Interviewer: The target is a CDI immunity protein domain-containing protein from Bacillaceae: MLIDKQPVIQDFFSFLKSDLLYVLECLSRGEPWQDHMMGYELPEHSEEIEFKEGIMIFINTASYKEIIMNSSDFYGCLKEICMEFVGENQEQKIQVYVLMDKIKTVLNL

The starting design is a 78-residue minibinder: SIAELEAEVEFLRIEFGKVLLAEYIYQLQREFIDAQGLTGEGQVESNALQAKKDALTPIMHAVRAELREAVRRLEAAQ

Predicted starting complex, target first:
């Protein structure tokens, strides 16, 4: 569960909600994404060998923080915030579920 | 010293933030143009913004690599 994850993970997914649909579209296409303070890179986007083993997320606010997540943990955290978003935005339920299925395939899960 | 390492990390954190912001502004400008239903003029402008965004990617990676190294040195000194 997201609440049991490291603070950088909790913050990343909490902040992600403000742009959730856009980020889901990027993920569904296997594309990296970032805004002015945070982002992610899939293994194929990383230039560092140690970051090719998972999904790198980062937050650059008062301090720079990053972590590598395995795809299963990333997807689980993503699913949790997607369910919360759908609960608050029921008209977008189908759109979110379709994107989540595509993302599952992109992450080989 | 710790203070010098902290200053270097802060400098690089701000520089990285500037690159992130620049790339993000180009992306937002592209999204605005694309949302208006692209024509020949709009497509040319959108492509130019994508090229500017693409040119920032190696810069972003280089600054992030320096920031990672500075953070690692600071953590090792503490």
């Amino acid at each position: 569960m997201l609440i049991d994850k490291q603070p950088v993970i909790q913050d990343f997914f909490s902040f992600l909600k403000s742009d959730l649909l856009y980020v889901l579209e990027c993920l569904s296409r296997g594309e990296p994404w970032q805004d002015h303070m945070m982002g992610y890179e899939l293994p194929e986007h990383s230039e560092e060998i140690e970051f090719k083993e998972g999904i790198m997320i980062f937050i650059n606010t008062a301090s720079y923080k990053e972590i590598i997540m395995n795809s299963s943990d990333f997807y689980g955290c993503l699913k949790e915030i997607c369910m919360e978003f759908v609960g608050e935005n029921q008209e977008q339920k189908i759109q979110v579920y379709v994107l989540m299925d595509k993302i599952k395939t992109v992450l080989n899960l | 010293s710790i203070a010098e390492l902290e200053a270097e990390v802060e400098f690089l954190r701000i520089e990285f933030g500037k690159v992130l912001l620049a790339e993000y502004i180009y992306q937002l400008q592209r999204e605005f143009i694309d949302a208006q239903g692209l024509t020949g003029e709009g497509q040319v402008e959108s492509n130019a913004l994508q090229a500017k965004k693409d040119a920032l990617t190696p810069i972003m990676h280089a600054v992030r690599a320096e920031l990672r190294e500075a953070v690692r040195r600071l953590e090792a000194a503490q």

Where do they meet?

Designer: Binder helix 1 lies against the target's Y22, its Q34 to M37 stretch and its F58 to Y64 segment. Helix 2 also meets target Y64, along with F51 and the acidic E41, E47 and E66. The structures, and every verdict on whether a substitution helps, hurts or leaves binding alone, are computed rather than measured.

Interviewer: Binder E23, on helix 1, only grazes target Q34. What does E23->T do?

Designer: The variant is more likely to bind, by the model, and becomes the running best. T23 rests against Q34, while binder L20 trades its packing there for a backbone hydrogen bond. The short, branched threonine probably fits this spot more closely.

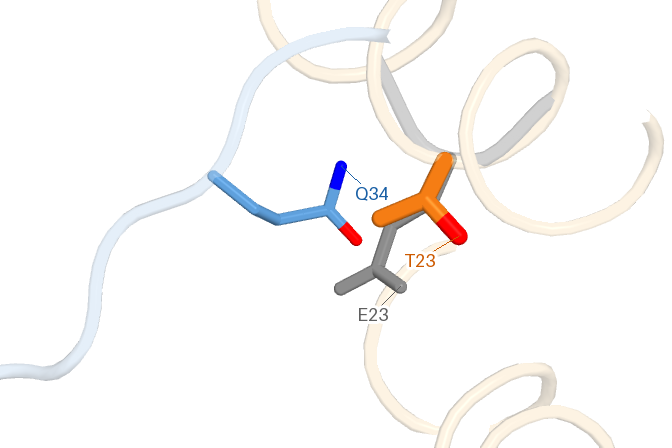
E23->T beside target Q34, with the old side chain gray, the new one orange and target residues blue. Only one of the repeated predictions is pictured each time, with dashes for its possible hydrogen bonds; only those that persist from model to model count as bonds in the text.

Interviewer: On helix 2, L67 leans on target Y64. What about L67->A?

Designer: The model rates binding far less likely, so leucine stays. No reliable bound arrangement emerges, which suggests that alanine is too small to supply important packing against the ring.

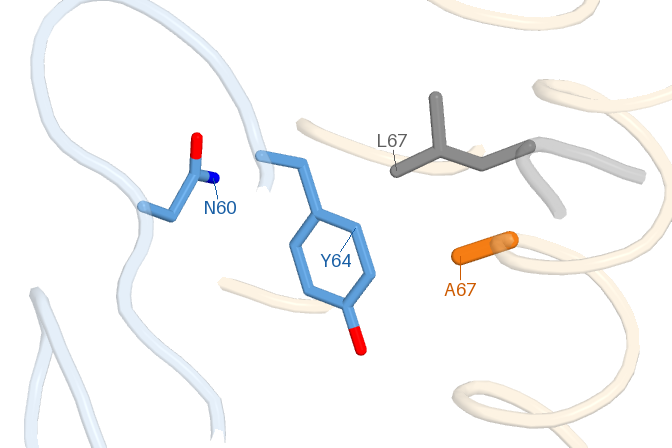
L67->A with target N60 and Y64.

Interviewer: Binder Y24 lies against target D35 and H36. How does Y24->N fare?

Designer: It is less likely to bind, by the model. Asparagine reaches both residues, but binder R13 loses its packing with target T61, and binder L20 its hydrogen bond to target Q34. A large ring may help seat the helix.

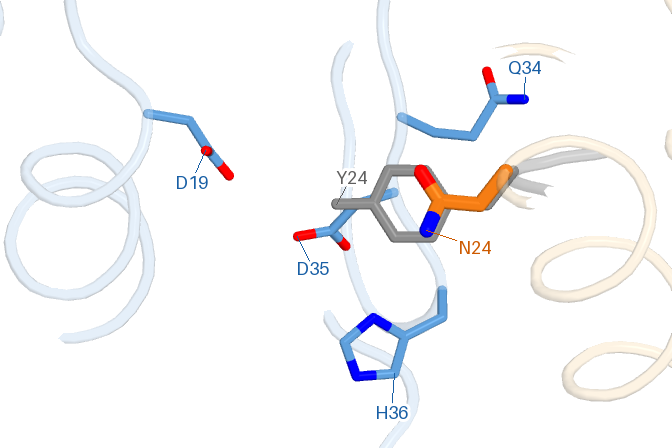
Y24->N near target Q34, D35 and H36.

Interviewer: Besides that hydrogen bond, L20 nestles against target H36, M37 and F58. What happens with L20->H?

Designer: Predicted binding becomes far less likely, and the binder cannot be placed with confidence. A rigid, polar ring probably suits this largely nonpolar patch poorly.

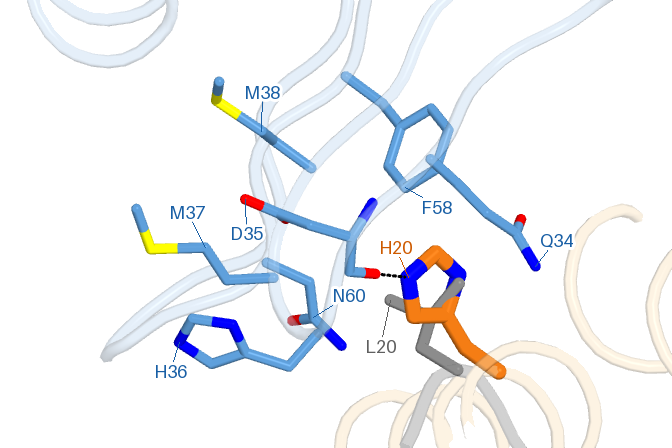
L20->H among target Q34, H36, M37 and F58.

Interviewer: V71, on binder helix 2, has no consistent contact with the target. And V71->I?

Designer: By the model, this variant is more likely to bind, and it is the new running best. I71 packs against target Y64, so the extra carbon apparently closes a gap.

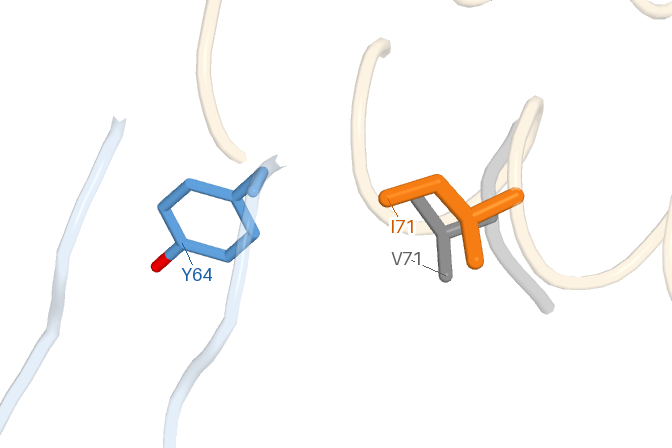
V71->I beside target Y64.

Interviewer: E10, on binder helix 1, just brushes target A62. What follows from E10->D?

Designer: The predicted chance of binding is about the same, and E10 stays. The shorter aspartate has no lasting contact, suggesting that the original touch matters little.

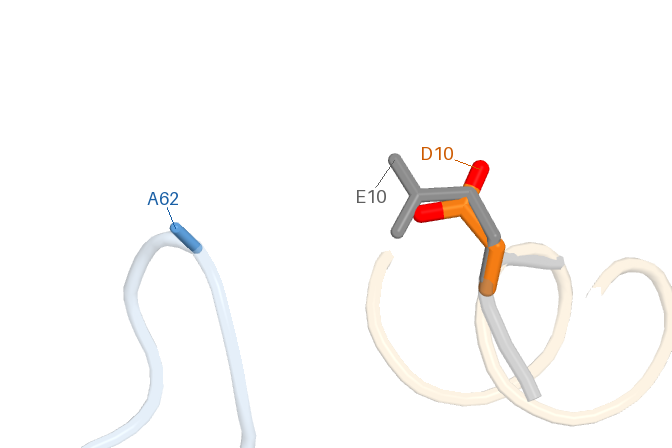
E10->D near target A62.

Interviewer: H61, on binder helix 2, rests on target E47. How does H61->R compare?

Designer: It is about as likely to bind, by the model, and is not carried forward. Arginine keeps the packing and adds a salt bridge to E47 and a hydrogen bond to the backbone of target H45. The contacts don't explain why this brings no gain.

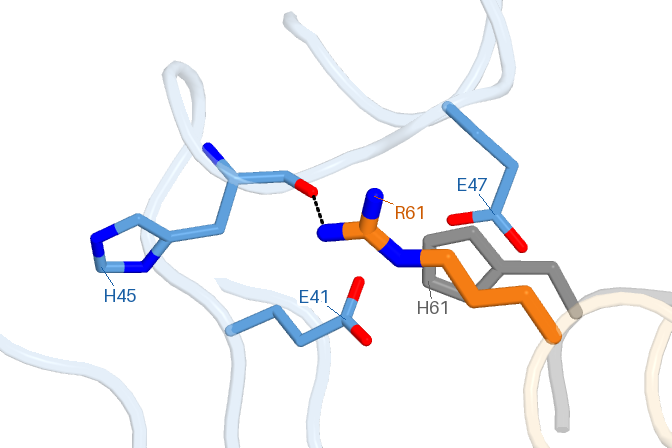
H61->R with target E41, H45 and E47.

Interviewer: A turn along, binder R64 forms salt bridges with target E41 and E47 and touches target Y64. What about R64->W?

Designer: The model finds it less likely to bind. Tryptophan lies against target E41, M56, F58 and Y64 and hydrogen-bonds to Y64, but the salt bridges go. So do binder T23's packing and L20's hydrogen bond with target Q34. Added bulk seems a poor exchange for charge pairing.

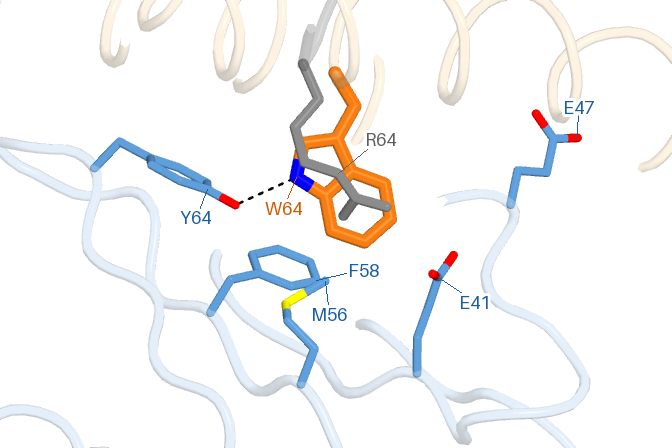
R64->W among target E41, E47, M56, F58 and Y64.

Interviewer: Back on helix 1, Q27 hydrogen-bonds to target Y22. What does Q27->E do?

Designer: Binding is predicted to be about equally likely, so glutamine remains. Glutamate also bonds to Y22, presumably because either side chain can accept a hydrogen bond from its hydroxyl.

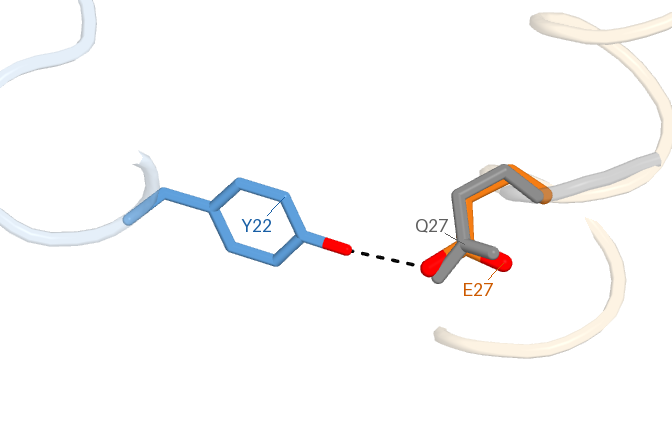
Q27->E beside target Y22.

Interviewer: Binder I71 sits against target Y64. How does I71->W fare?

Designer: That variant is less likely to bind, by the model. Tryptophan loses Y64 and only skims target E66. With valine apparently too short and tryptophan too bulky, the position seems to reward fit over size.

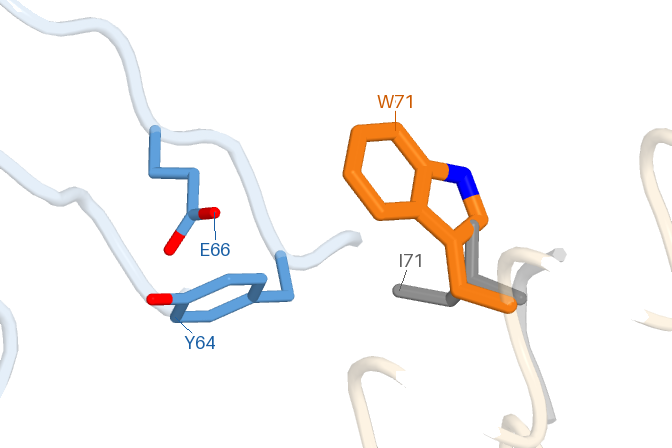
I71->W with target Y64 and E66.

Interviewer: R68, on binder helix 2, makes salt bridges to target E47 and E66 and lies on target F51. And R68->M?

Designer: The modelled likelihood of binding falls. Methionine packs against target Y64 and E66, and binder H61 gains contact with target E41. That probably cannot make up for losing the salt bridges and F51.

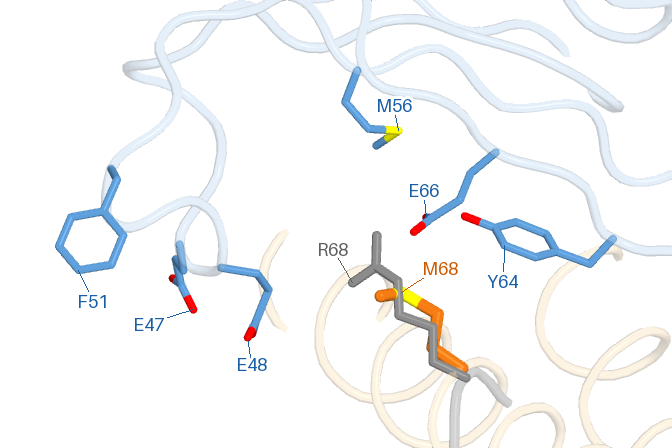
R68->M among target E47, F51, Y64 and E66.

Interviewer: Binder Y24 still covers target D35 and H36. What happens with Y24->F?

Designer: The model sees no real change in the likelihood of binding, and tyrosine is retained. Phenylalanine keeps both contacts. Taken with the asparagine variant, this suggests that the ring matters and the hydroxyl is dispensable.

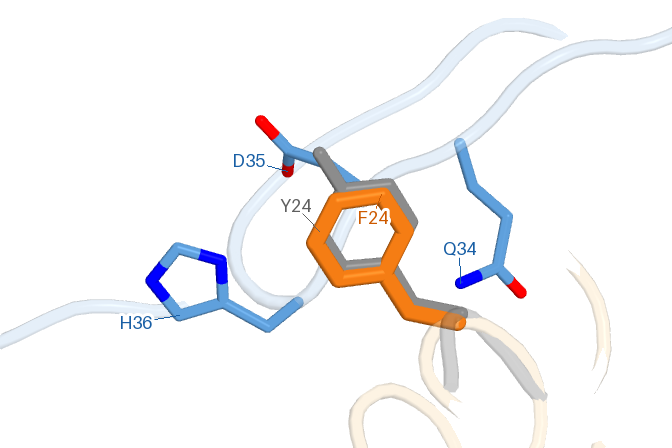
Y24->F near target Q34, D35 and H36.

Interviewer: What about L67->E, replacing the binder leucine that meets target Y64?

Designer: It is less likely to bind, by the model. Glutamate still touches Y64, but hydrogen bonds disappear from binder R13 to the target A62 backbone and from binder Q27 to target Y22. Since alanine also loses ground, the position probably needs both reach and nonpolar character.

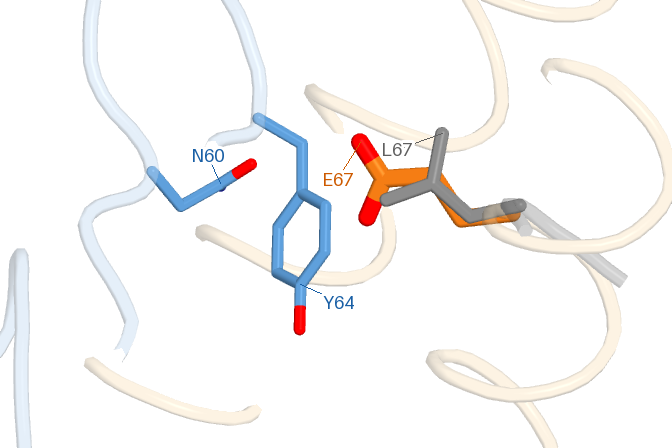
L67->E with target N60 and Y64.

Interviewer: Binder R68 still pairs with target E47 and E66 and contacts F51. How does R68->L compare?

Designer: Binding is less likely in the prediction. Like methionine, leucine settles against target Y64 and E66 with no salt bridges. Both variants point to a need for a long, positively charged side chain.

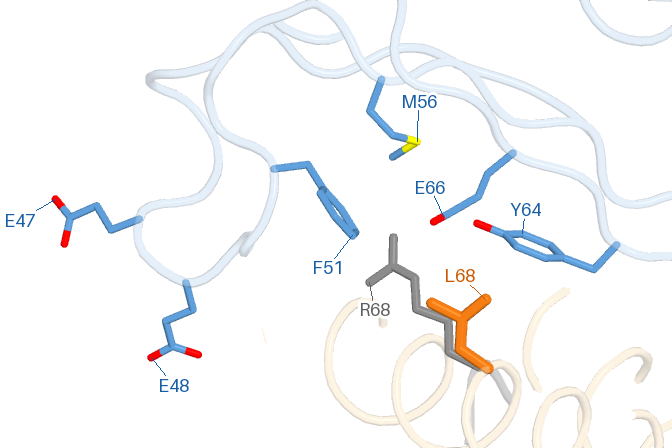
R68->L among target E47, F51, Y64 and E66.

Interviewer: And R64->P, where the binder arginine bridges target E41 and E47 and lies against Y64?

Designer: By the model, it is less likely to bind. Proline holds no stable contact with the target and may also distort the helix. It shares the loss of positive charge with tryptophan, a plausible common cause.

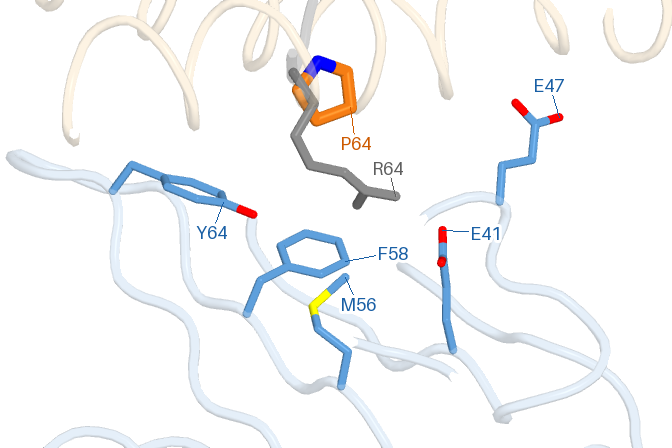
R64->P near target E41, E47 and Y64.

Interviewer: E31, on binder helix 1, touches target Y22 and hydrogen-bonds to it. What does E31->R do?

Designer: This variant is more likely to bind, by the model, and takes over as the running best. Arginine keeps the packing and exchanges the hydrogen bond for a salt bridge with target D19. Binder Q27 shifts its hydrogen bond from Y22 to the backbone of target Q34. Reversing the charge probably suits the nearby aspartate.

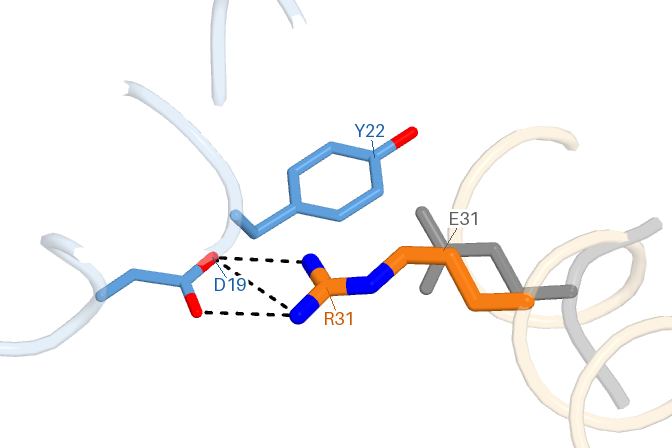
E31->R with target D19 and Y22.

Interviewer: On the same helix, L21 leans against target H36. How does L21->I fare?

Designer: It is predicted to be about as likely to bind, so leucine stays. Isoleucine hardly reaches H36, which suggests this particular contact contributes little.

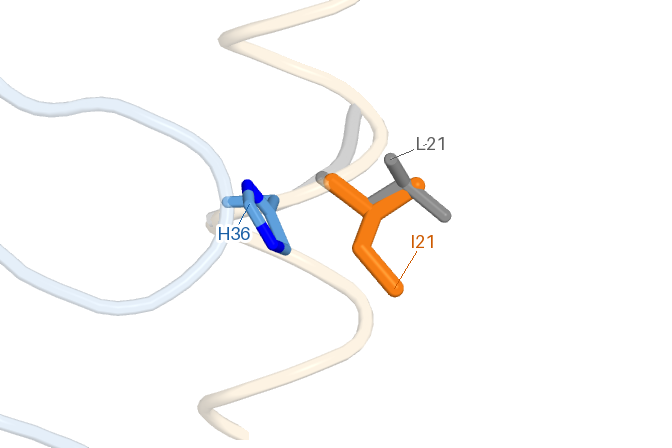
L21->I beside target H36.

Interviewer: Which design ranks highest overall?

Designer: The one carrying E23->T, V71->I and E31->R: SIAELEAEVEFLRIEFGKVLLATYIYQLQRRFIDAQGLTGEGQVESNALQAKKDALTPIMHAVRAELREAIRRLEAAQ

By the model, it is far more likely to bind than the starting design, and its interface is predicted with confidence.

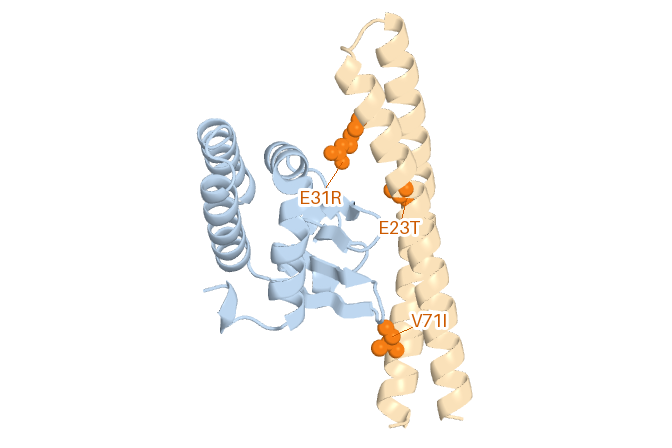
The whole final complex, with the target pale blue, the binder pale orange and the side chains that differ from the start as orange spheres.

Interviewer: What does this target want from a binder?

Designer: The predictions favor well-fitted nonpolar packing flanked by positive charge. On binder helix 1, that means leucine at 20 against target H36, M37 and F58, an aromatic ring at 24 over target D35 and H36, and threonine at 23 beside target Q34. On helix 2, it means leucine at 67 and isoleucine at 71 against target Y64.

Arginine is favored at binder positions 31, 64 and 68, which in the final design pair with target D19, E41 and E66 respectively. Binder R13 and F16 also engage the target's F58 to Y64 segment, though no variant tests them. Binder positions 10, 21, 27 and 61 tolerate the one alternative tried at each.

The predictions argue against histidine at binder position 20, asparagine in place of the ring at 24, a tiny or acidic residue at 67, an oversized one at 71, and giving up the charge at 64 or 68, even in return for new packing.